Mutating a minibinder against a response regulator receiver domain

The target was a response regulator receiver domain-containing protein from Sphingobacteriaceae, possibly a single domain of the full protein. Its binding site combined a partly hydrophobic helical surface with loops carrying both nonpolar and acidic side chains. All structures and binding effects described here were computed, and experiments would be needed to confirm them.

Target sequence: MKNSKKHKILVIEDDADVLATIESILTVKGFDVYTSSTGLDAMSLVEEKKPSLVITDIFLGDVDGRIICQSIKNNPQTSHIPIIIISGKPEIYNTIQHVGANDVVLKPFNHETLLQRVERQLCA

Starting binder, 86 residues: SERREFIRELIREQISRLYRLLSKRIKDGKVDEEELKRDISRAEKSGNPAEEIKKIAEKYGGADEPKFVIIGNFPIFRLREKREQQ

This is the structural model for those sequences.
């Protein structure tokens, strides 16, 4: 089953170069991309834009992306949204199940790996 | 459970930030530190520590209330300050 160019993806990442890279990869592939560099507005963006997928880093300054994940998964109106966590630390794999994240992608990542993980979540 | 422990760690981090944000008011005598400690202890033992911590920030913050945003049901206290350009 294919839902192509109408998927909205929210990307939360405080590193401007990483954020721009992810946005470029996804935009070239035809996704509608919304971004947050702080995560402070993450829940209002989820409510307003109703994305089909959220990609979030964990370390966003004052915000821990795992709380964004947990908050989305604990709200019945948003719990269906798949979440990919991106991280530079391998030990984060142990957190995926207890915050409800659907996948983890380690930094650095190549573009094909990111796209495969995104498409897997959208087409599951 | 691991989920309960993760939530406890998040709460402990926010309590630590709240103490940092109130430290000047405590030092100036504007906040009774023993009352604050009792309120925090009750909040940690309550059925909803996140909500109780928000109430504590409002109670003790005065005119310079600790800055936080709500993500889900959790107060995320901000330690970073933005400097506005003049």

Along the binder's first helix, Glu2 lay against target His98, Phe6 against Arg66 and Val99, and Leu10 against Ile67, while Arg17 hydrogen bonded to the backbone of target Asp62. From the binder's strands, Val69 met target Leu40, Phe74 met Ile67, and Ile71 sat among Met43, Val63, Ile67 and Ile68. In the binder's loops, Gly72 hydrogen bonded to target Ser71, and Arg78, Leu79 and Arg80 gathered around target Asp62. Each variant was made from the best design so far, called the template.

The interface after L10W and I71F was predicted to be less stable than that of the starting design. Both binder positions had contacted target Ile67, and with aromatic rings there the binder could not be placed reliably. Crowding was a plausible cause, although neither mutation was tested alone.

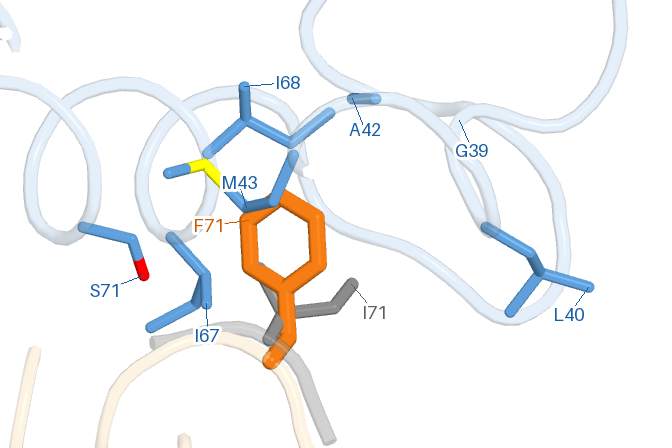
Binder I71F near target Leu40, Met43, Ile67 and Ile68, with the old side chain gray, the new one orange and target residues blue. Throughout, dashed lines are the polar contacts of just the one model drawn; the text follows the consensus of the predictions, so the two can differ.

Once V69Y and L79E were introduced, the binder was modelled as neither tighter nor weaker. Its Tyr69 rested on target Leu40 as valine had, Glu79 kept the hydrogen bond to target Asp62, and Ile76 gained contact with that aspartate. The bond from position 79 used the backbone, which may explain the tolerance of a new side chain. The template was unchanged.

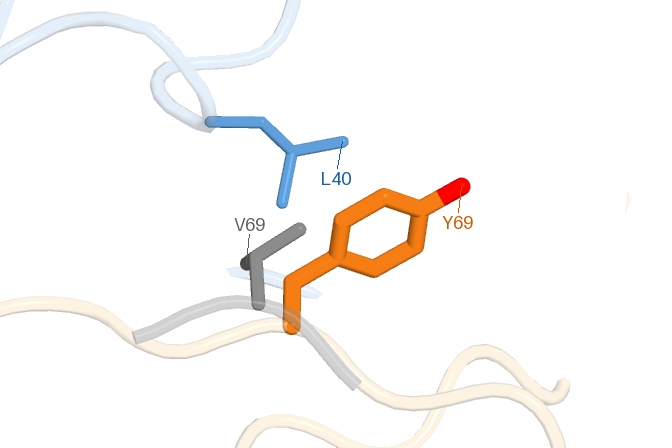
Binder V69Y beside target Leu40.

Together, I7V, R17V and R78E sharply lowered predicted binding, leaving no dependable pose. Binder Ile7 had only grazed target Gln70, but both arginines had engaged target Asp62. Valine lacks a side-chain hydrogen bond donor, and glutamate at 78 probably turned a salt bridge into repulsion.

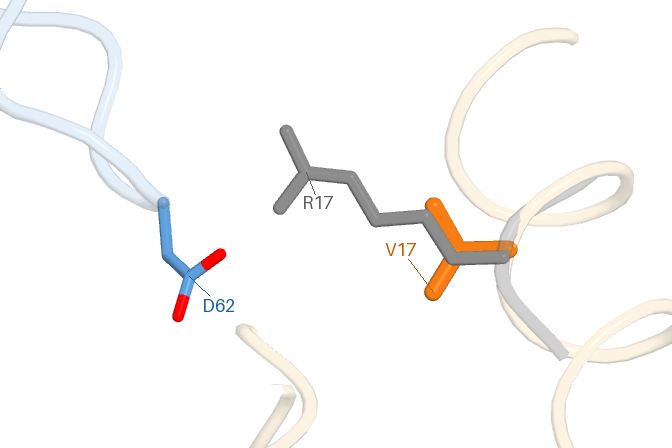
Binder R17V near target Asp62, with the variant overlaid on the template's pose.

Predicted affinity after I7F, I71Y and R80K stood below that of the template, and the binding geometry was uncertain. Lysine preserved the charge of binder Arg80, which had lain against target Asp62. Tyrosine brought bulk and a hydroxyl to the nonpolar surroundings of binder Ile71, a likelier source of trouble.

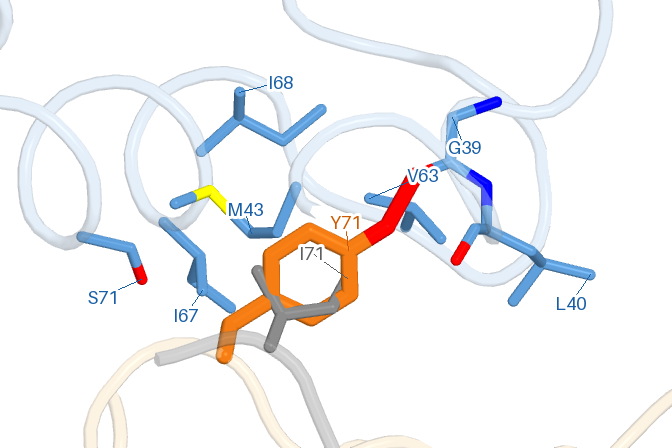
Binder I71Y among target Met43, Val63, Ile67 and Ile68.

The computed effect of R3K, R17E and R80G was strongly unfavorable, and no trustworthy complex emerged. Binder Arg3 had only brushed target His98, whereas Arg17 and Arg80 had both contacted target Asp62. Removing their positive charges and adding a negative one plausibly made a poor match for that acidic loop.

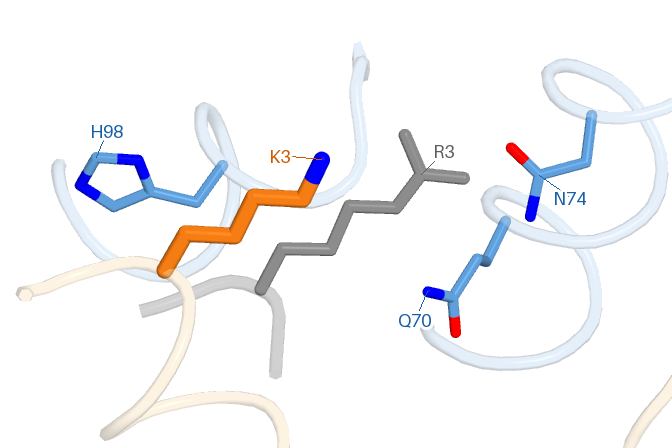
Binder R3K near target Gln70, Asn74 and His98.

The interface after R3P, I71L and F77N was predicted to be far less stable, with no reliable placement. Proline may have disturbed the binder's first helix, and leucine may have fitted the hydrophobic patch differently from isoleucine. Binder Phe77 had scarcely reached target Asp62, so its contact offered little explanation.

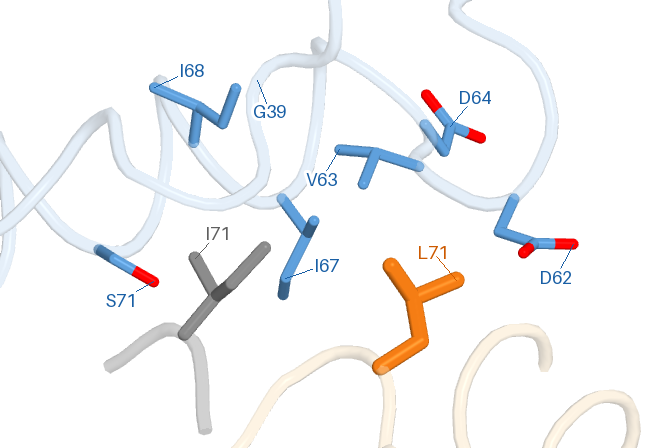
Binder I71L near target Val63, Ile67 and Ile68, with the variant overlaid on the template's pose.

Once L10Y and I76V were introduced, the design was predicted to bind far more tightly, and it became the template. Binder Tyr10 kept the contact with target Ile67, perhaps offering it a broader face than leucine. On the second strand, Val76 settled against target Asp62 and Val63, which isoleucine had only skimmed. Better packing may have outweighed the loss of the bond from binder Gly72 to target Ser71, but the two mutations' contributions could not be separated.

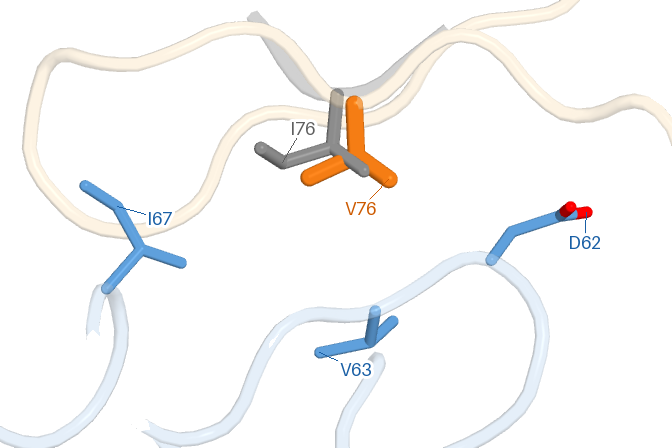
Binder I76V beside target Asp62, Val63 and Ile67.

On this template, L79Y and R80Y lowered predicted binding. Both loop positions kept their backbone hydrogen bonds to target Asp62, and binder Glu81 added another. Position 80, however, lost its contact with target Gly61 and its positive charge, which may have mattered more than the added bond.

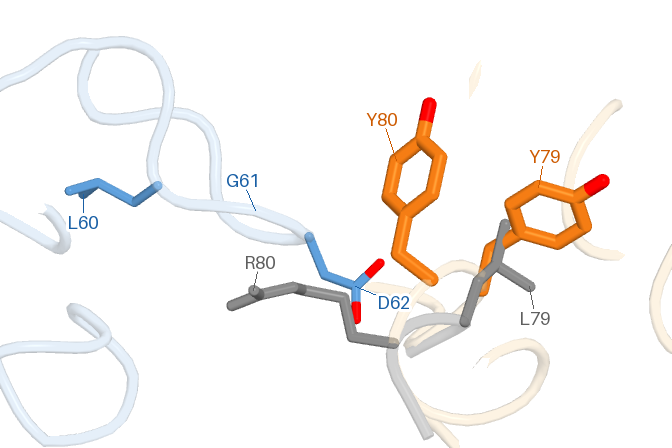
Binder R80Y and L79Y beside target Leu60, Gly61 and Asp62.

Predicted affinity after I53L, V69Y and I70M stood above that of the template, and all three were carried forward. Binder Leu53, in the third helix, made no lasting target contact. Tyr69 lay against target Leu40, Met70 lightly touched it, and Ile71 gained contact with it while leaving Met43. Binder Arg78 gained packing against target Asp62, while Val76 lost its hold on Asp62 and Val63. Fuller coverage of Leu40 may have helped, although V69Y had earlier been part of a neutral variant.

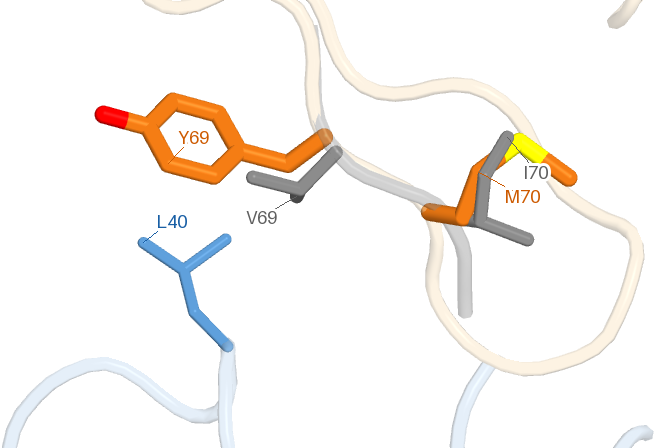
Binder V69Y and I70M beside target Leu40.

The computed effect of R17N and I71T was strongly unfavorable, and the binder could no longer be positioned with confidence. Asparagine was probably too short to reach the backbone of target Asp62. Threonine kept the branching of isoleucine but offered less nonpolar surface to target Leu40, Ile67 and Ile68.

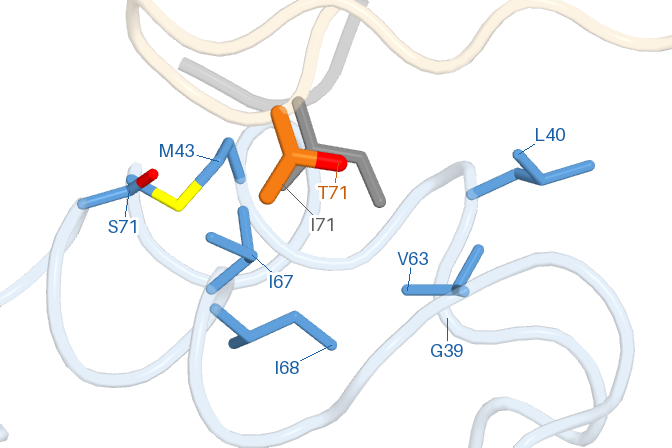
Binder I71T among target Leu40, Ile67, Ile68 and Ser71.

The interface after E84G and Q86M was predicted to be about as stable as before. These positions in the binder's tail made no persistent target contact before or after mutation, consistent with the neutral result. Neither mutation was kept.

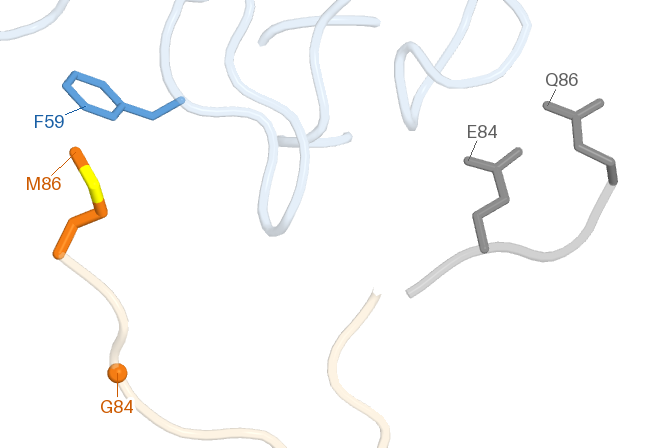
Binder Q86M and E84G with target Phe59, the template overlaid on the variant's pose.

Once I7Y, R12K, E35D and L79E were introduced, the design was expected to bind more tightly and became the template. The first three, all in binder helices, had no lasting target contacts. Glu79 kept the backbone bond to target Asp62, although it placed like charges close together. Elsewhere, binder Glu2 gained a hydrogen bond to target His98 as Phe6 lost contact with it. These contacts did not clearly explain the gain.

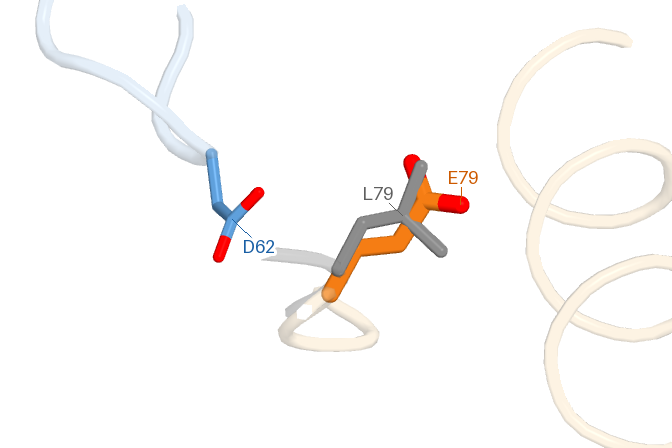
Binder L79E beside target Asp62.

Here F6E and N73Y greatly lowered predicted binding and left the pose unresolved. Binder Phe6 had lain against target Arg66 and Ile67, whereas Asn73, in a loop, had hardly touched target Ser71. Glutamate might seem a natural partner for Arg66, but any attraction apparently failed to offset the lost ring, the change at 73, or both.

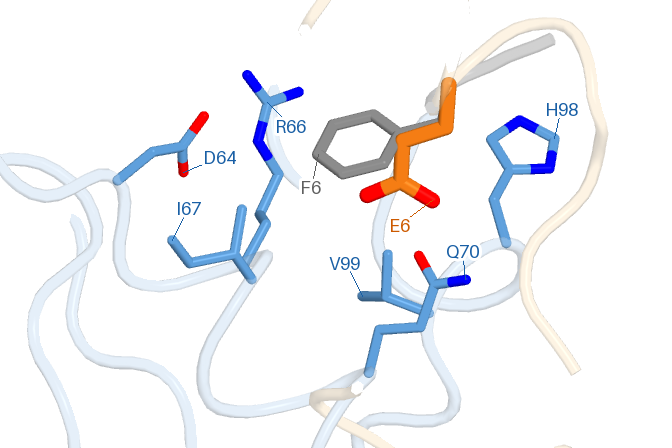
Binder F6E near target Arg66, Ile67 and Val99, with the variant overlaid on the template's pose.

Predicted affinity after E2T, Y10D and Y69D stood far below that of the template, with no credible bound arrangement. The binder's tyrosines had covered target Ile67 and Leu40, and aspartates would be costly to bury against such nonpolar side chains. E2T also removed the carboxylate that had faced target His98.

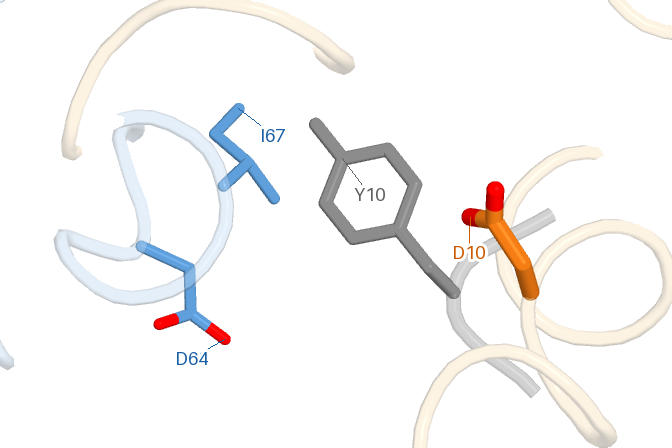
Binder Y10D near target Asp64 and Ile67, with the variant overlaid on the template's pose.

The computed effect of E2L, R3F, Y10L and F77D was strongly unfavorable, and the contacts could not be assigned reliably. In the template, binder Glu2 had hydrogen bonded to target His98, and Arg3 had lain along Gln70 and bonded to Asn74. Nonpolar side chains cannot make such bonds. The return to leucine at 10 and a new acid near target Asp62 may have added to the loss.

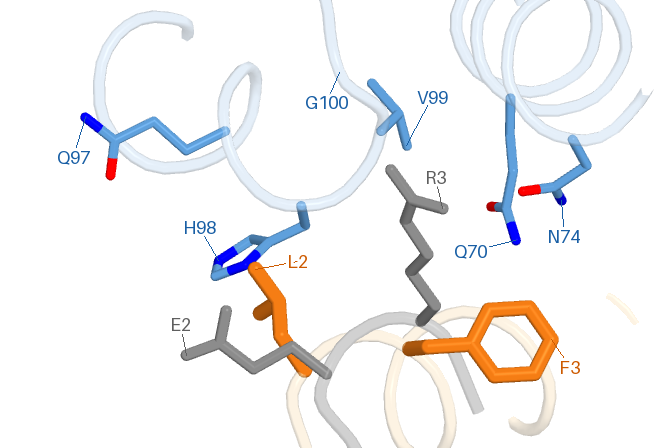
Binder R3F and E2L near target Gln70, Asn74 and His98, with the variant overlaid on the template's pose.

The interface after F6W and Y10V was predicted to be far less stable. Binder Trp6 kept target Arg66 and Ile67 and added Val99, while Val10 kept Ile67 and added Asp64. Binder Tyr7 and Val76 also gained contacts. However, Glu2 lost its bond to target His98, and Arg3 lost target Gln70 and Asn74. Redistributing bulk may have shifted the helix, buying new packing at the expense of its polar anchors.

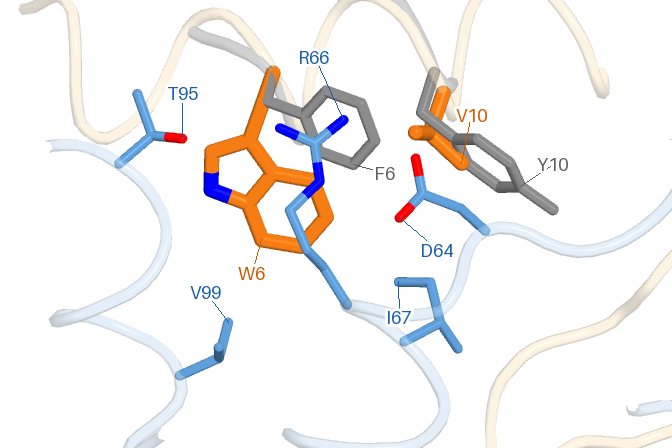
Binder F6W and Y10V near target Asp64, Arg66, Ile67 and Val99, with the template overlaid on the variant's pose.

Once R17Y and I71S were introduced, the design was modelled as a much weaker binder without a well-defined pose. Tyrosine lacked the charge and flexibility that arginine had brought to target Asp62. Serine was probably too small and polar for the patch around target Met43, Val63 and Ile68.

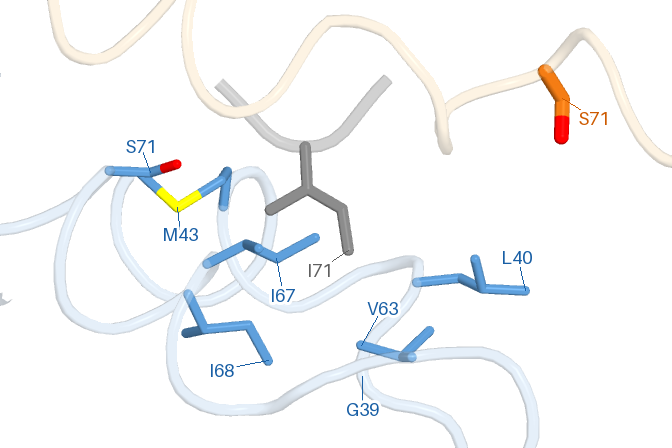
Binder I71S near target Met43, Val63, Ile67 and Ile68, with the variant overlaid on the template's pose.

Together, E2Q and F74H sharply lowered predicted binding, and the binder's placement became doubtful. Binder Phe74 had rested on target Ile67 and Gln70, where a smaller, more polar ring may have packed poorly. Loss of the negative charge beside target His98 could also have contributed.

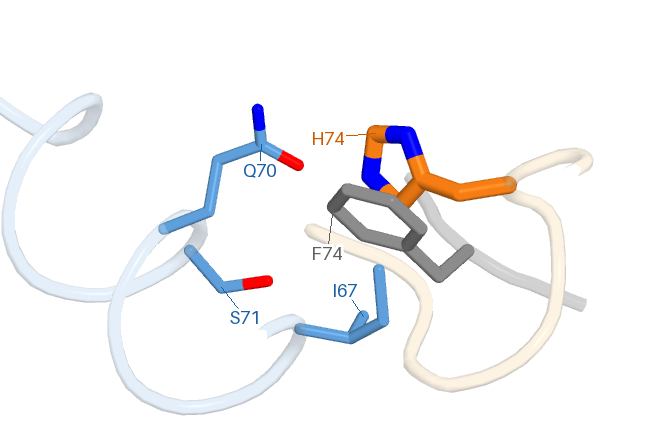
Binder F74H beside target Ile67, Gln70 and Ser71.

Predicted affinity after F6H, Y10F and Y69F stood far below that of the template. The new phenylalanines kept the contacts with target Ile67 and Leu40, but binder His6 left Arg66 and Ile67 for His98. Binder Arg3 lost its packing against target Gln70, and Arg78 lost its packing and salt bridge with target Asp62, although Arg17 gained a salt bridge there and Val76 a contact. The shift at position 6 was a plausible cause, but the missing tyrosine hydroxyls could not be ruled out.

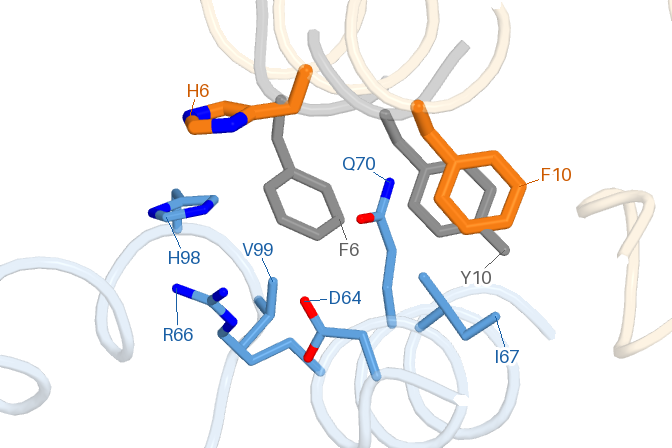
Binder F6H and Y10F near target Arg66, Ile67 and His98.

The best design carried I7Y, L10Y, R12K, E35D, I53L, V69Y, I70M, I76V and L79E. It was predicted to bind far better than the starting design, with a confidently modelled interface.

Final binder: SERREFYREYIKEQISRLYRLLSKRIKDGKVDEEDLKRDISRAEKSGNPAEELKKIAEKYGGADEPKFYMIGNFPVFREREKREQQ

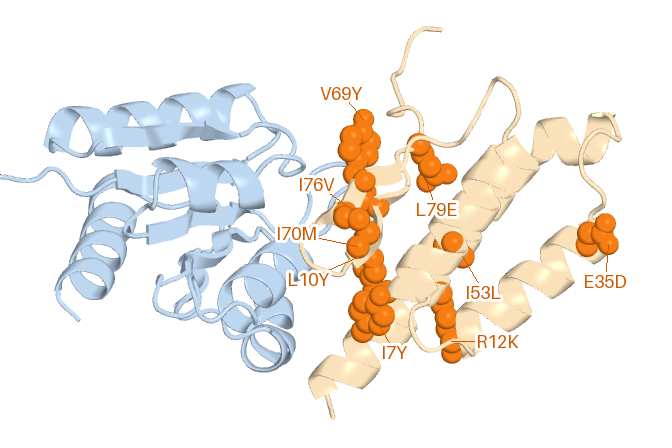
The final complex, with the target pale blue, the binder pale orange and side chains that differ from the start as orange spheres.

Because mutations always came in groups, the preferences of single positions remained inferences. The predictions favored covering the target's hydrophobic surface, with binder Ile71 among Leu40, Met43, Val63, Ile67 and Ile68, the binder's Phe6, Tyr10 and Phe74 rings around Ile67, and tyrosine or valine at binder position 69 against Leu40. They also favored polar anchors on either side: binder Arg17 and Arg78 at target Asp62, and binder Glu2 and Arg3 at target His98 and Asn74. Binder position 79, which bonded through its backbone, accepted leucine or glutamate, and the tail tolerated change.

The predictions argued against replacing binder Ile71 with a larger, smaller or differently branched residue, exchanging Phe6 or Phe74 even for other rings, placing acids against the hydrophobic surface, and stripping away the arginines that faced target Asp62.